Side-chain choices for a minibinder against a TusA family sulfurtransferase

The target is a sulfurtransferase TusA family protein from Vampirovibrio, and the sequence used here may be a single domain of it.

Target sequence: MSESSLPKPVKSLDLRQTKCPLNFVQTKLALEKLALGQVLEVWILSEAESALNIPKSIAQEGHTVIQTVNELNGSQKLWIERCK

The starting design is a 79-residue minibinder: SYERFPEPVEEALRDFPESERSRFLPYSEALAREIVREIPEIEDAFILRAEINGYIHLLIFVRLRSGRVVVARHFQPAQ

This is the structural model for those sequences.
Amino acid sequence: MSESSLPKPVKSLDLRQTKCPLNFVQTKLALEKLALGQVLEVWILSEAESALNIPKSIAQEGHTVIQTVNELNGSQKLWIERCK
Amino acid sequence: SYERFPEPVEEALRDFPESERSRFLPYSEALAREIVREIPEIEDAFILRAEINGYIHLLIFVRLRSGRVVVARHFQPAQ
């Protein structure tokens, strides 16, 4: 499974200092600016409630988290594809 | 509140069975003001909250400076 076959993000948000639900509102607005099929990169803290809440809320709205990478520094990188 | 987002509220509530729609109540004017304060492209915000089957649903209505309304549907376990 090669990362080179995944579409690359066109935008990146650092939400590690932003709490729920503001972080989700910002994610939603960034996704709204993308074309269908484009990818948003989002940085969150791996151990924060956002690590659970953002993927659940994204899936609820019909988008797809196509990659999750956990970094050694406690950060988590999400790639979210706008699907609708 | 409701009168600032009448059609978006009605449309968003259609995602829920009629029996659950009355559970959605206005929530936290302070948080709505924080959203407007912290996100420059937003000129107005309104939040509905319901707890359904152990989960909290936040329906977050925002009006952008363009006049466009976006609805963010936030979903989390009730703790």

The site is almost entirely helical. One stretch of the target runs from Cys20, in a loop, through Pro21, Leu22, Phe24, Val25, Gln26, Lys28, Leu29, Glu32 and Lys33. Another supplies Leu52, Asn53, Lys56, Ser57, Gln60 and Glu61. The binder meets them with its third helix, the following loop, and its second and third strands. All structures and binding outcomes here are computed, and none has been measured in an experiment.

Each mutant is made from, and compared with, the working design, meaning the best one so far. From here on, target residues are labelled as such, and all others belong to the binder.

Glutamate in place of Ile42 is predicted to be very harmful. The isoleucine sits in the loop and rests against target Leu29, whereas glutamate only grazes that residue and target Val25. Nearby, Glu41 loses target Leu29, and Ile39 trades target Val25 for Leu29. The likely problem is a carboxylate, which prefers water, set beside a hydrophobic surface. Ile42 stays.

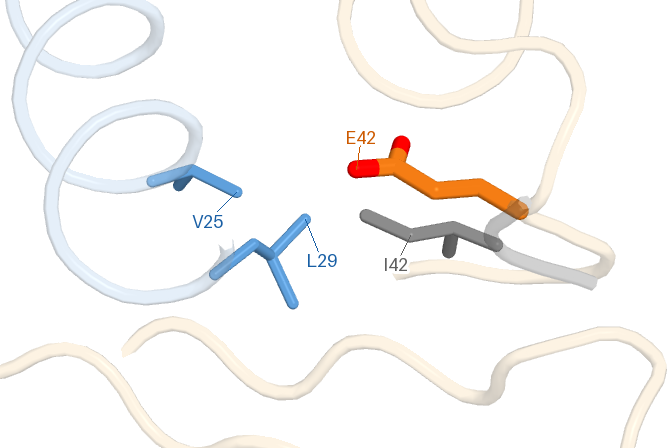
Glutamate in place of Ile42 near target Val25 and Leu29, with the old side chain gray, the new one orange and target residues blue. Only one of the repeated predictions is pictured each time, with dashes for its possible hydrogen bonds; a bond that most other predictions lack is treated as absent in the text.

Glutamate in place of Val70, on the third strand, gives a poorer predicted binder. Valine lies against target Lys28, Leu29 and Glu32. Glutamate keeps only target Glu32, bringing negative charges together. Lost nonpolar contact and repulsion probably both contribute, and valine is retained.

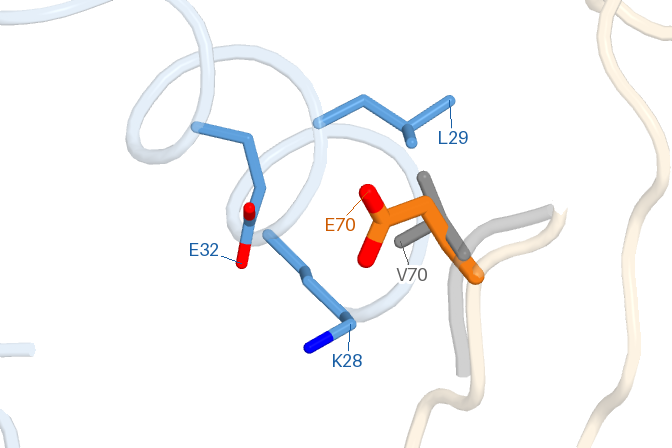
Glutamate in place of Val70, with target Lys28, Leu29 and Glu32.

Lysine in place of Val71 is predicted to be harmful. This third-strand valine only brushes target Lys28 and Glu61. The mutant gains a backbone hydrogen bond to target Lys28, but Ala72 loses its contact with that residue, and Arg73 shifts its packing from target Glu61 to Gln60. The new bond may not make up for disturbing the neighbours, so the substitution is dropped.

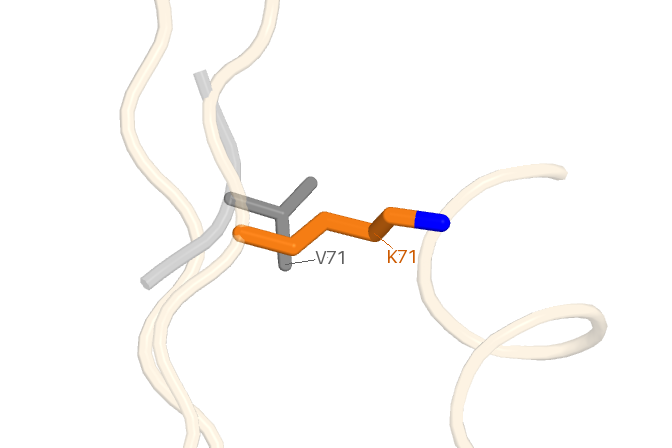
Lysine in place of Val71, with no target residue near enough to be drawn.

With glutamate in place of Phe75, the mutant is a much poorer predicted binder. Phenylalanine, further along the third strand, leans on target Lys56 while its backbone hydrogen-bonds to target Ser57. Glutamate exchanges these for a hydrogen bond to target Gln60, and elsewhere Leu58 loses target Pro21. An acid near a lysine can look attractive, but no salt bridge appears. Lysine also has a long hydrocarbon stem, which seems to be what this position uses. The working design is unchanged.

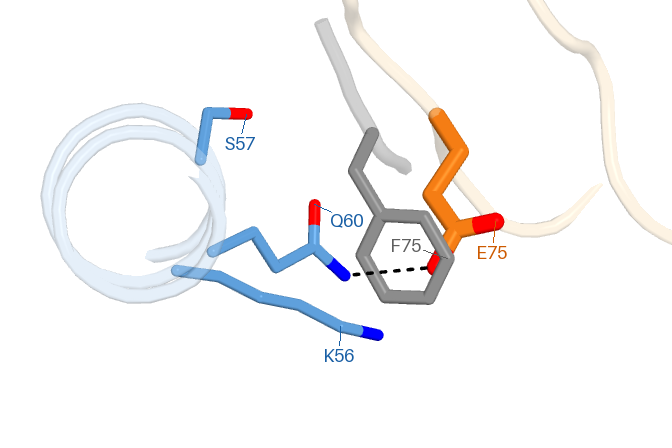
Glutamate in place of Phe75, beside target Lys56, Ser57 and Gln60.

Valine in place of Ile60 is predicted to be very harmful. Both side chains reach from the second strand to target Pro21 and Val25, so the direct contacts do not explain the size of the loss. Elsewhere, Glu34 loses target Leu22, Ala72 loses target Lys28, and Arg73 loses its backbone hydrogen bond to target Glu61. Removing a single carbon may alter how the whole binder settles. Isoleucine is kept.

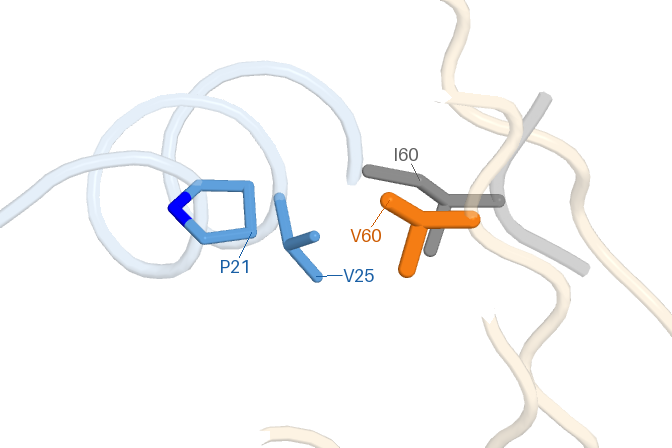
Valine in place of Ile60, with target Pro21 and Val25.

Asparagine in place of Arg73 is predicted to be harmless, though no improvement. It keeps this third-strand position's backbone hydrogen bond and close contact with target Glu61, while removing a positive charge near target Lys28. That suggests the main chain matters more here than the charge. As with any tie, the working design stays as it is.

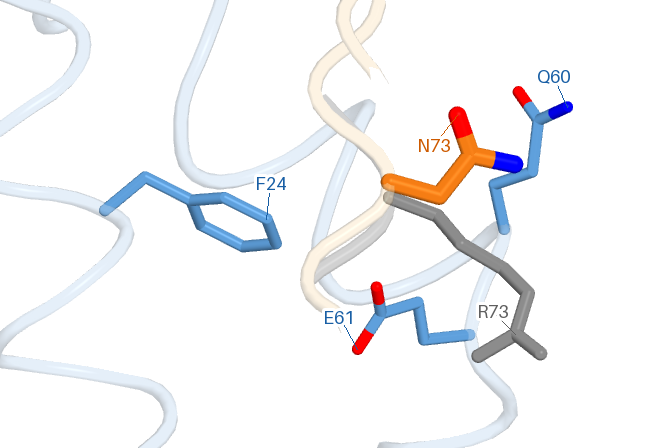
Asparagine in place of Arg73, among target Phe24, Gln60 and Glu61.

Tyrosine in place of His74 is predicted to be helpful. Histidine, on the third strand, already touches target Pro21, Phe24 and Asn53. Tyrosine keeps those, reaches target Cys20 and forms a hydrogen bond with target Asn53. Next door, Phe75 settles against target Ser57, although Pro77 loosens from target Leu52. A larger ring with a polar tip plausibly suits this spot, which offers both nonpolar surface and an amide. This mutant becomes the working design.

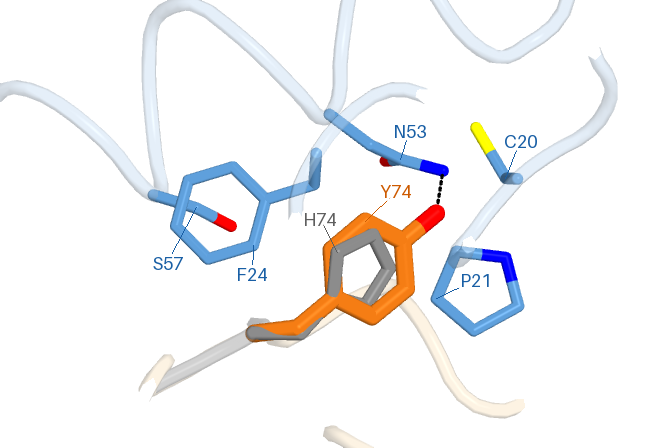
Tyrosine in place of His74, with target Cys20, Pro21, Phe24, Asn53 and Ser57.

Glutamate in place of Gln76 leaves predicted binding about the same. The glutamine, on the third strand, has only glancing contact with target Glu49 and Asn53. Glutamate puts a like charge near target Glu49 at no evident cost, perhaps because water can screen charges at the rim of an interface. Gln76 remains.

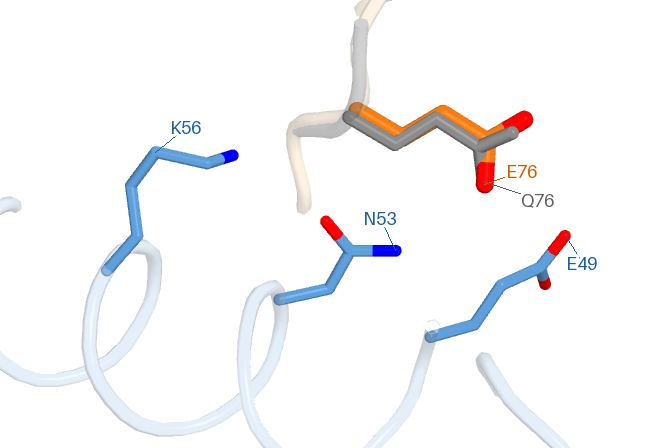
Glutamate in place of Gln76, near target Glu49, Asn53 and Lys56.

Glutamine in place of Ile35 makes a far poorer predicted binder. Either residue touches target Leu22, but with glutamine the surrounding third helix lets go: Leu31 loses target Pro21, and Glu34 and Glu38 both lose target Leu22. A reasonable inference is that a hydrophobic side chain here seats the helix, and an amide cannot do that job. Ile35 is retained.

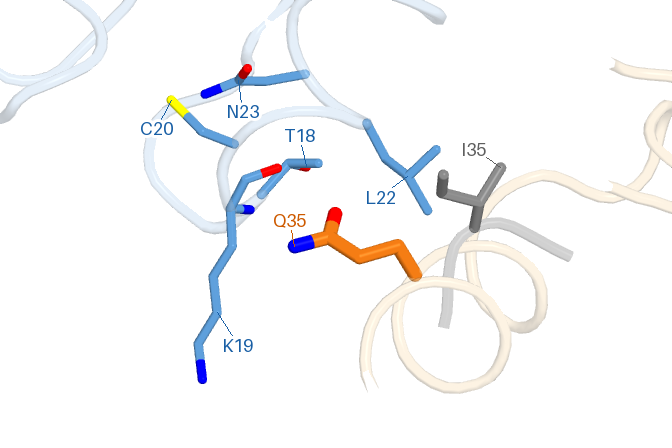
Glutamine in place of Ile35, with the old binder laid onto the new pose, near target Thr18, Lys19, Cys20, Leu22 and Asn23.

Tryptophan in place of Leu31, on the same helix, is predicted to be harmful. It touches target Pro21 as leucine does, but Tyr74 loses its own contact with that proline and Glu34 comes off target Leu22. The bulky indole may crowd a spot that several binder side chains share. Leucine stays.

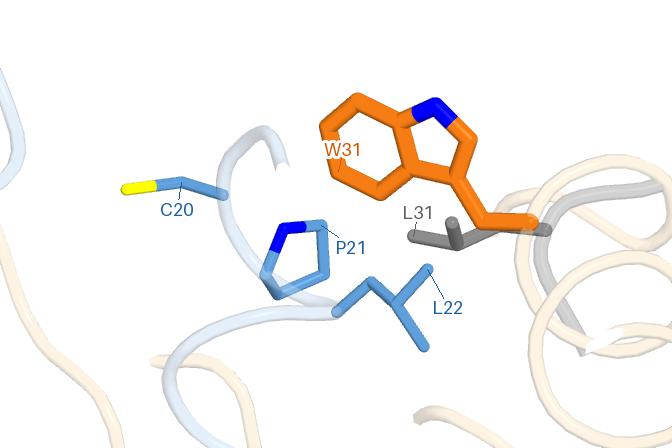
Tryptophan in place of Leu31, with target Cys20, Pro21 and Leu22.

Isoleucine in place of Glu34 is predicted to be neutral. The glutamate lies against target Leu22 from the third helix, while isoleucine finds no lasting contact with the target. Ile35 also loses target Leu22 as Ile39 picks it up. The Glu34 contact therefore looks dispensable, but nothing is gained and the substitution is not kept.

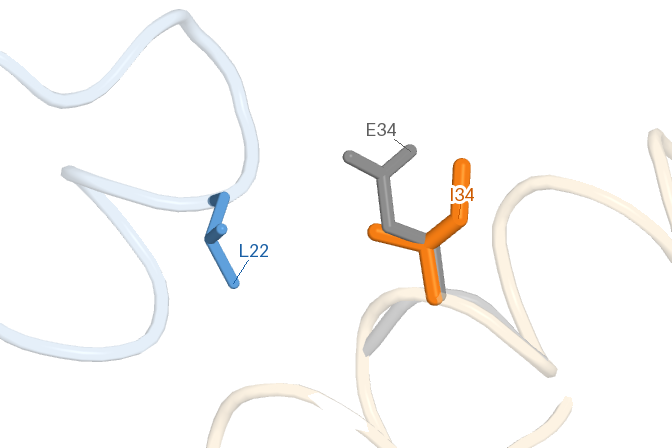
Isoleucine in place of Glu34, with target Leu22.

With glutamine in place of Pro77, predicted binding is essentially unchanged. In the working design this proline, late in the third strand, only skims target Leu52 and Asn53, and glutamine is just as loosely associated with target Lys56. Neither seems to contribute much, and proline remains.

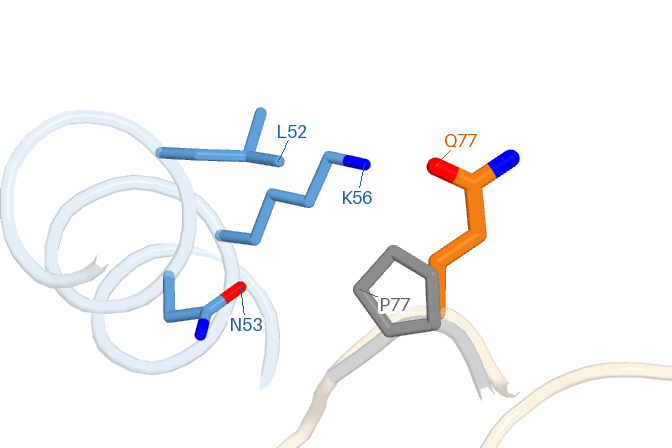
Glutamine in place of Pro77, near target Leu52, Asn53 and Lys56.

Isoleucine in place of Phe75 gives a better predicted binder. Like phenylalanine in the working design, it lies against target Lys56, Ser57 and Gln60 and keeps the backbone hydrogen bond to target Ser57. The gains are elsewhere: Tyr55 now meets target Lys56, and Arg73 adds a backbone hydrogen bond to target Gln60 and a salt bridge with target Glu61. A smaller, beta-branched side chain suits a strand and may let this one sit closer, while preserving the nonpolar character that glutamate lacks. Ile75 joins Tyr74 in the working design.

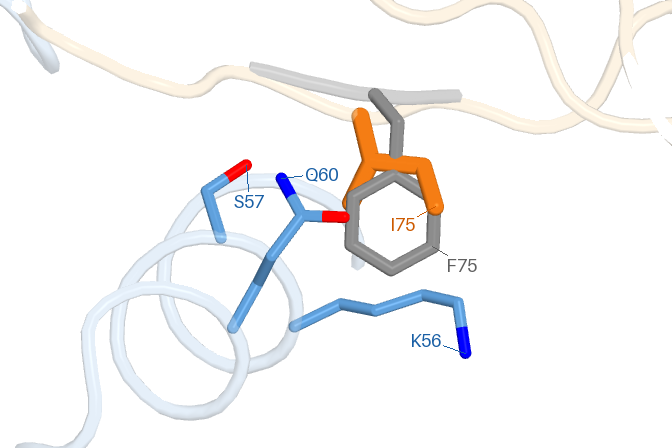
Isoleucine in place of Phe75, beside target Lys56, Ser57 and Gln60.

Threonine in place of Val62 is predicted to be harmless, with no benefit. The two have similar shapes, and from the second strand each makes only faint contact with target Val25 and Leu29. The hydroxyl is probably tolerated because it is not pressed into that hydrophobic surface. Valine is kept.

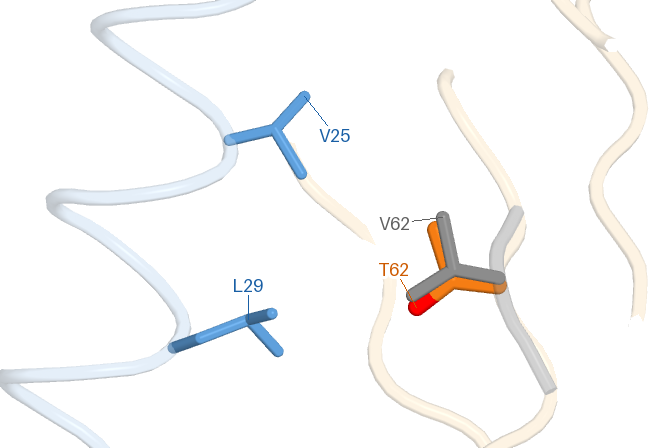
Threonine in place of Val62, with target Val25 and Leu29.

Glutamine in place of Glu41 yields an equivalent predicted binder. This loop position still rests on target Leu29, but its salt bridge with target Lys33 is gone. Surface salt bridges often add little, since both partners are comfortable in water, and that may be the case here. The working design keeps Glu41.

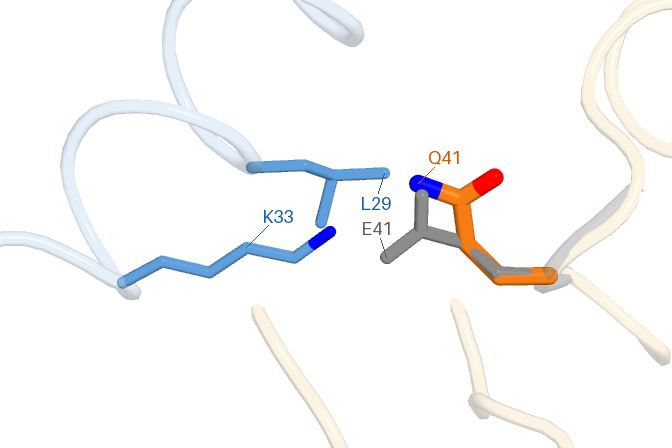
Glutamine in place of Glu41, with target Leu29 and Lys33.

Arginine in place of Ile60 is predicted to be severely harmful. It keeps target Pro21 but loses target Val25, and the binder moves on the target. Leu31 comes off target Pro21, and Glu34 and Ile35 come off target Leu22. New contacts, including a salt bridge from Glu38 to target Lys19, do not compensate. Taken with the valine result, this suggests a closely fitted hydrophobic space that accepts neither a shorter side chain nor a long charged one. Ile60 stays.

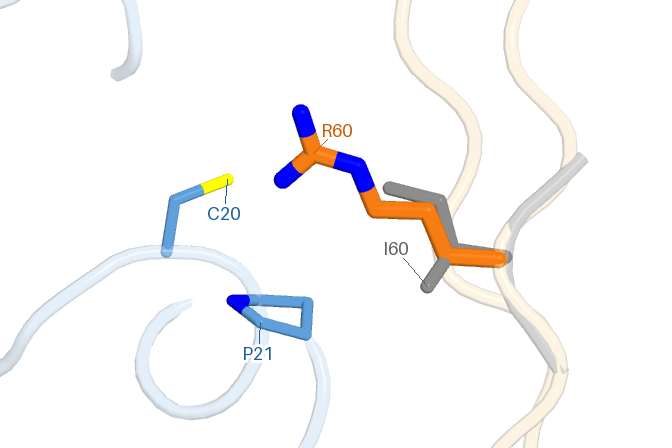
Arginine in place of Ile60, with the old binder laid onto the new pose, near target Cys20 and Pro21.

Phenylalanine in place of Ile35 is predicted to make little difference. The ring keeps target Leu22 and Val25 and adds target Pro21, while Glu34 loses target Leu22 and Val71 loses a backbone hydrogen bond to target Lys28. Set beside the glutamine mutant, this implies that being hydrophobic matters more here than exact shape. The substitution is not carried forward.

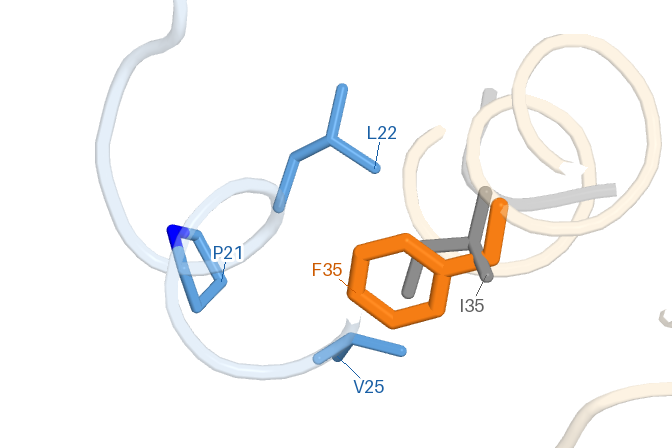
Phenylalanine in place of Ile35, with target Pro21, Leu22 and Val25.

Isoleucine in place of Val62 is neither a better nor a poorer predicted binder. Valine grazes target Val25 and Leu29, and the larger side chain grazes only target Val25. Contact with target Leu22 passes from Glu34 and Ile35 to Ile39. As with threonine, the position seems too loosely engaged for a modest change to matter, and valine remains.

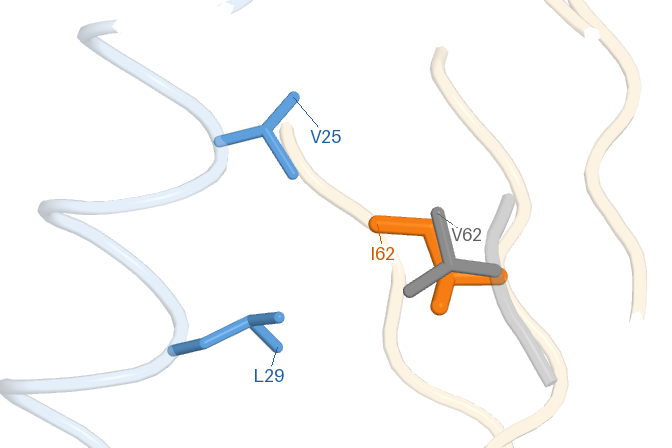
Isoleucine in place of Val62, with target Val25 and Leu29.

The best design overall carries tyrosine in place of His74 and isoleucine in place of Phe75. It is a far better predicted binder than the starting design, and its interface is modelled with confidence.

Final sequence: SYERFPEPVEEALRDFPESERSRFLPYSEALAREIVREIPEIEDAFILRAEINGYIHLLIFVRLRSGRVVVARYIQPAQ

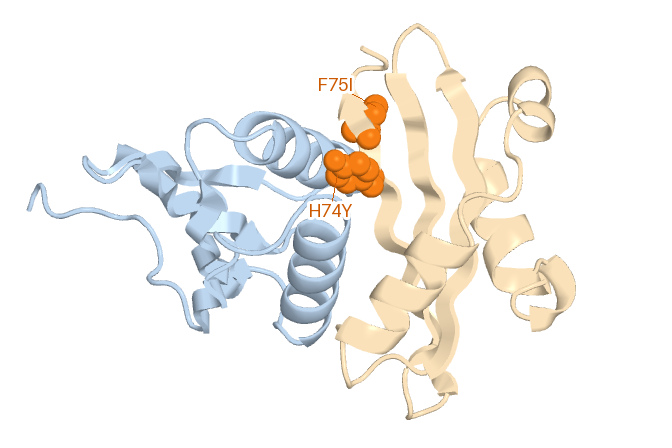
The whole final complex, with the target pale blue, the binder pale orange, and the substituted Tyr74 and Ile75 side chains as orange spheres.

For this target, the predictions favor well-fitted hydrophobic cover over target Pro21, Leu22, Val25 and Leu29. On the binder, that means isoleucine at 60, a nonpolar residue such as isoleucine or phenylalanine at 35, isoleucine at 42, valine at 70, and leucine rather than tryptophan at 31. Along the third strand they favor valine over lysine at 71, tyrosine at 74 to join the nonpolar patch to target Asn53, and a compact hydrophobic residue, isoleucine, at 75, with backbone hydrogen bonds to target Ser57, Gln60 and Glu61.

Binder positions 34, 41, 62, 73, 76 and 77 tolerate the substitutions tried, so they look like the places with most freedom. What the predictions argue against is acid at 42, 70 or 75, a polar amide at 35, and either trimming Ile60 or replacing it with a long charged side chain.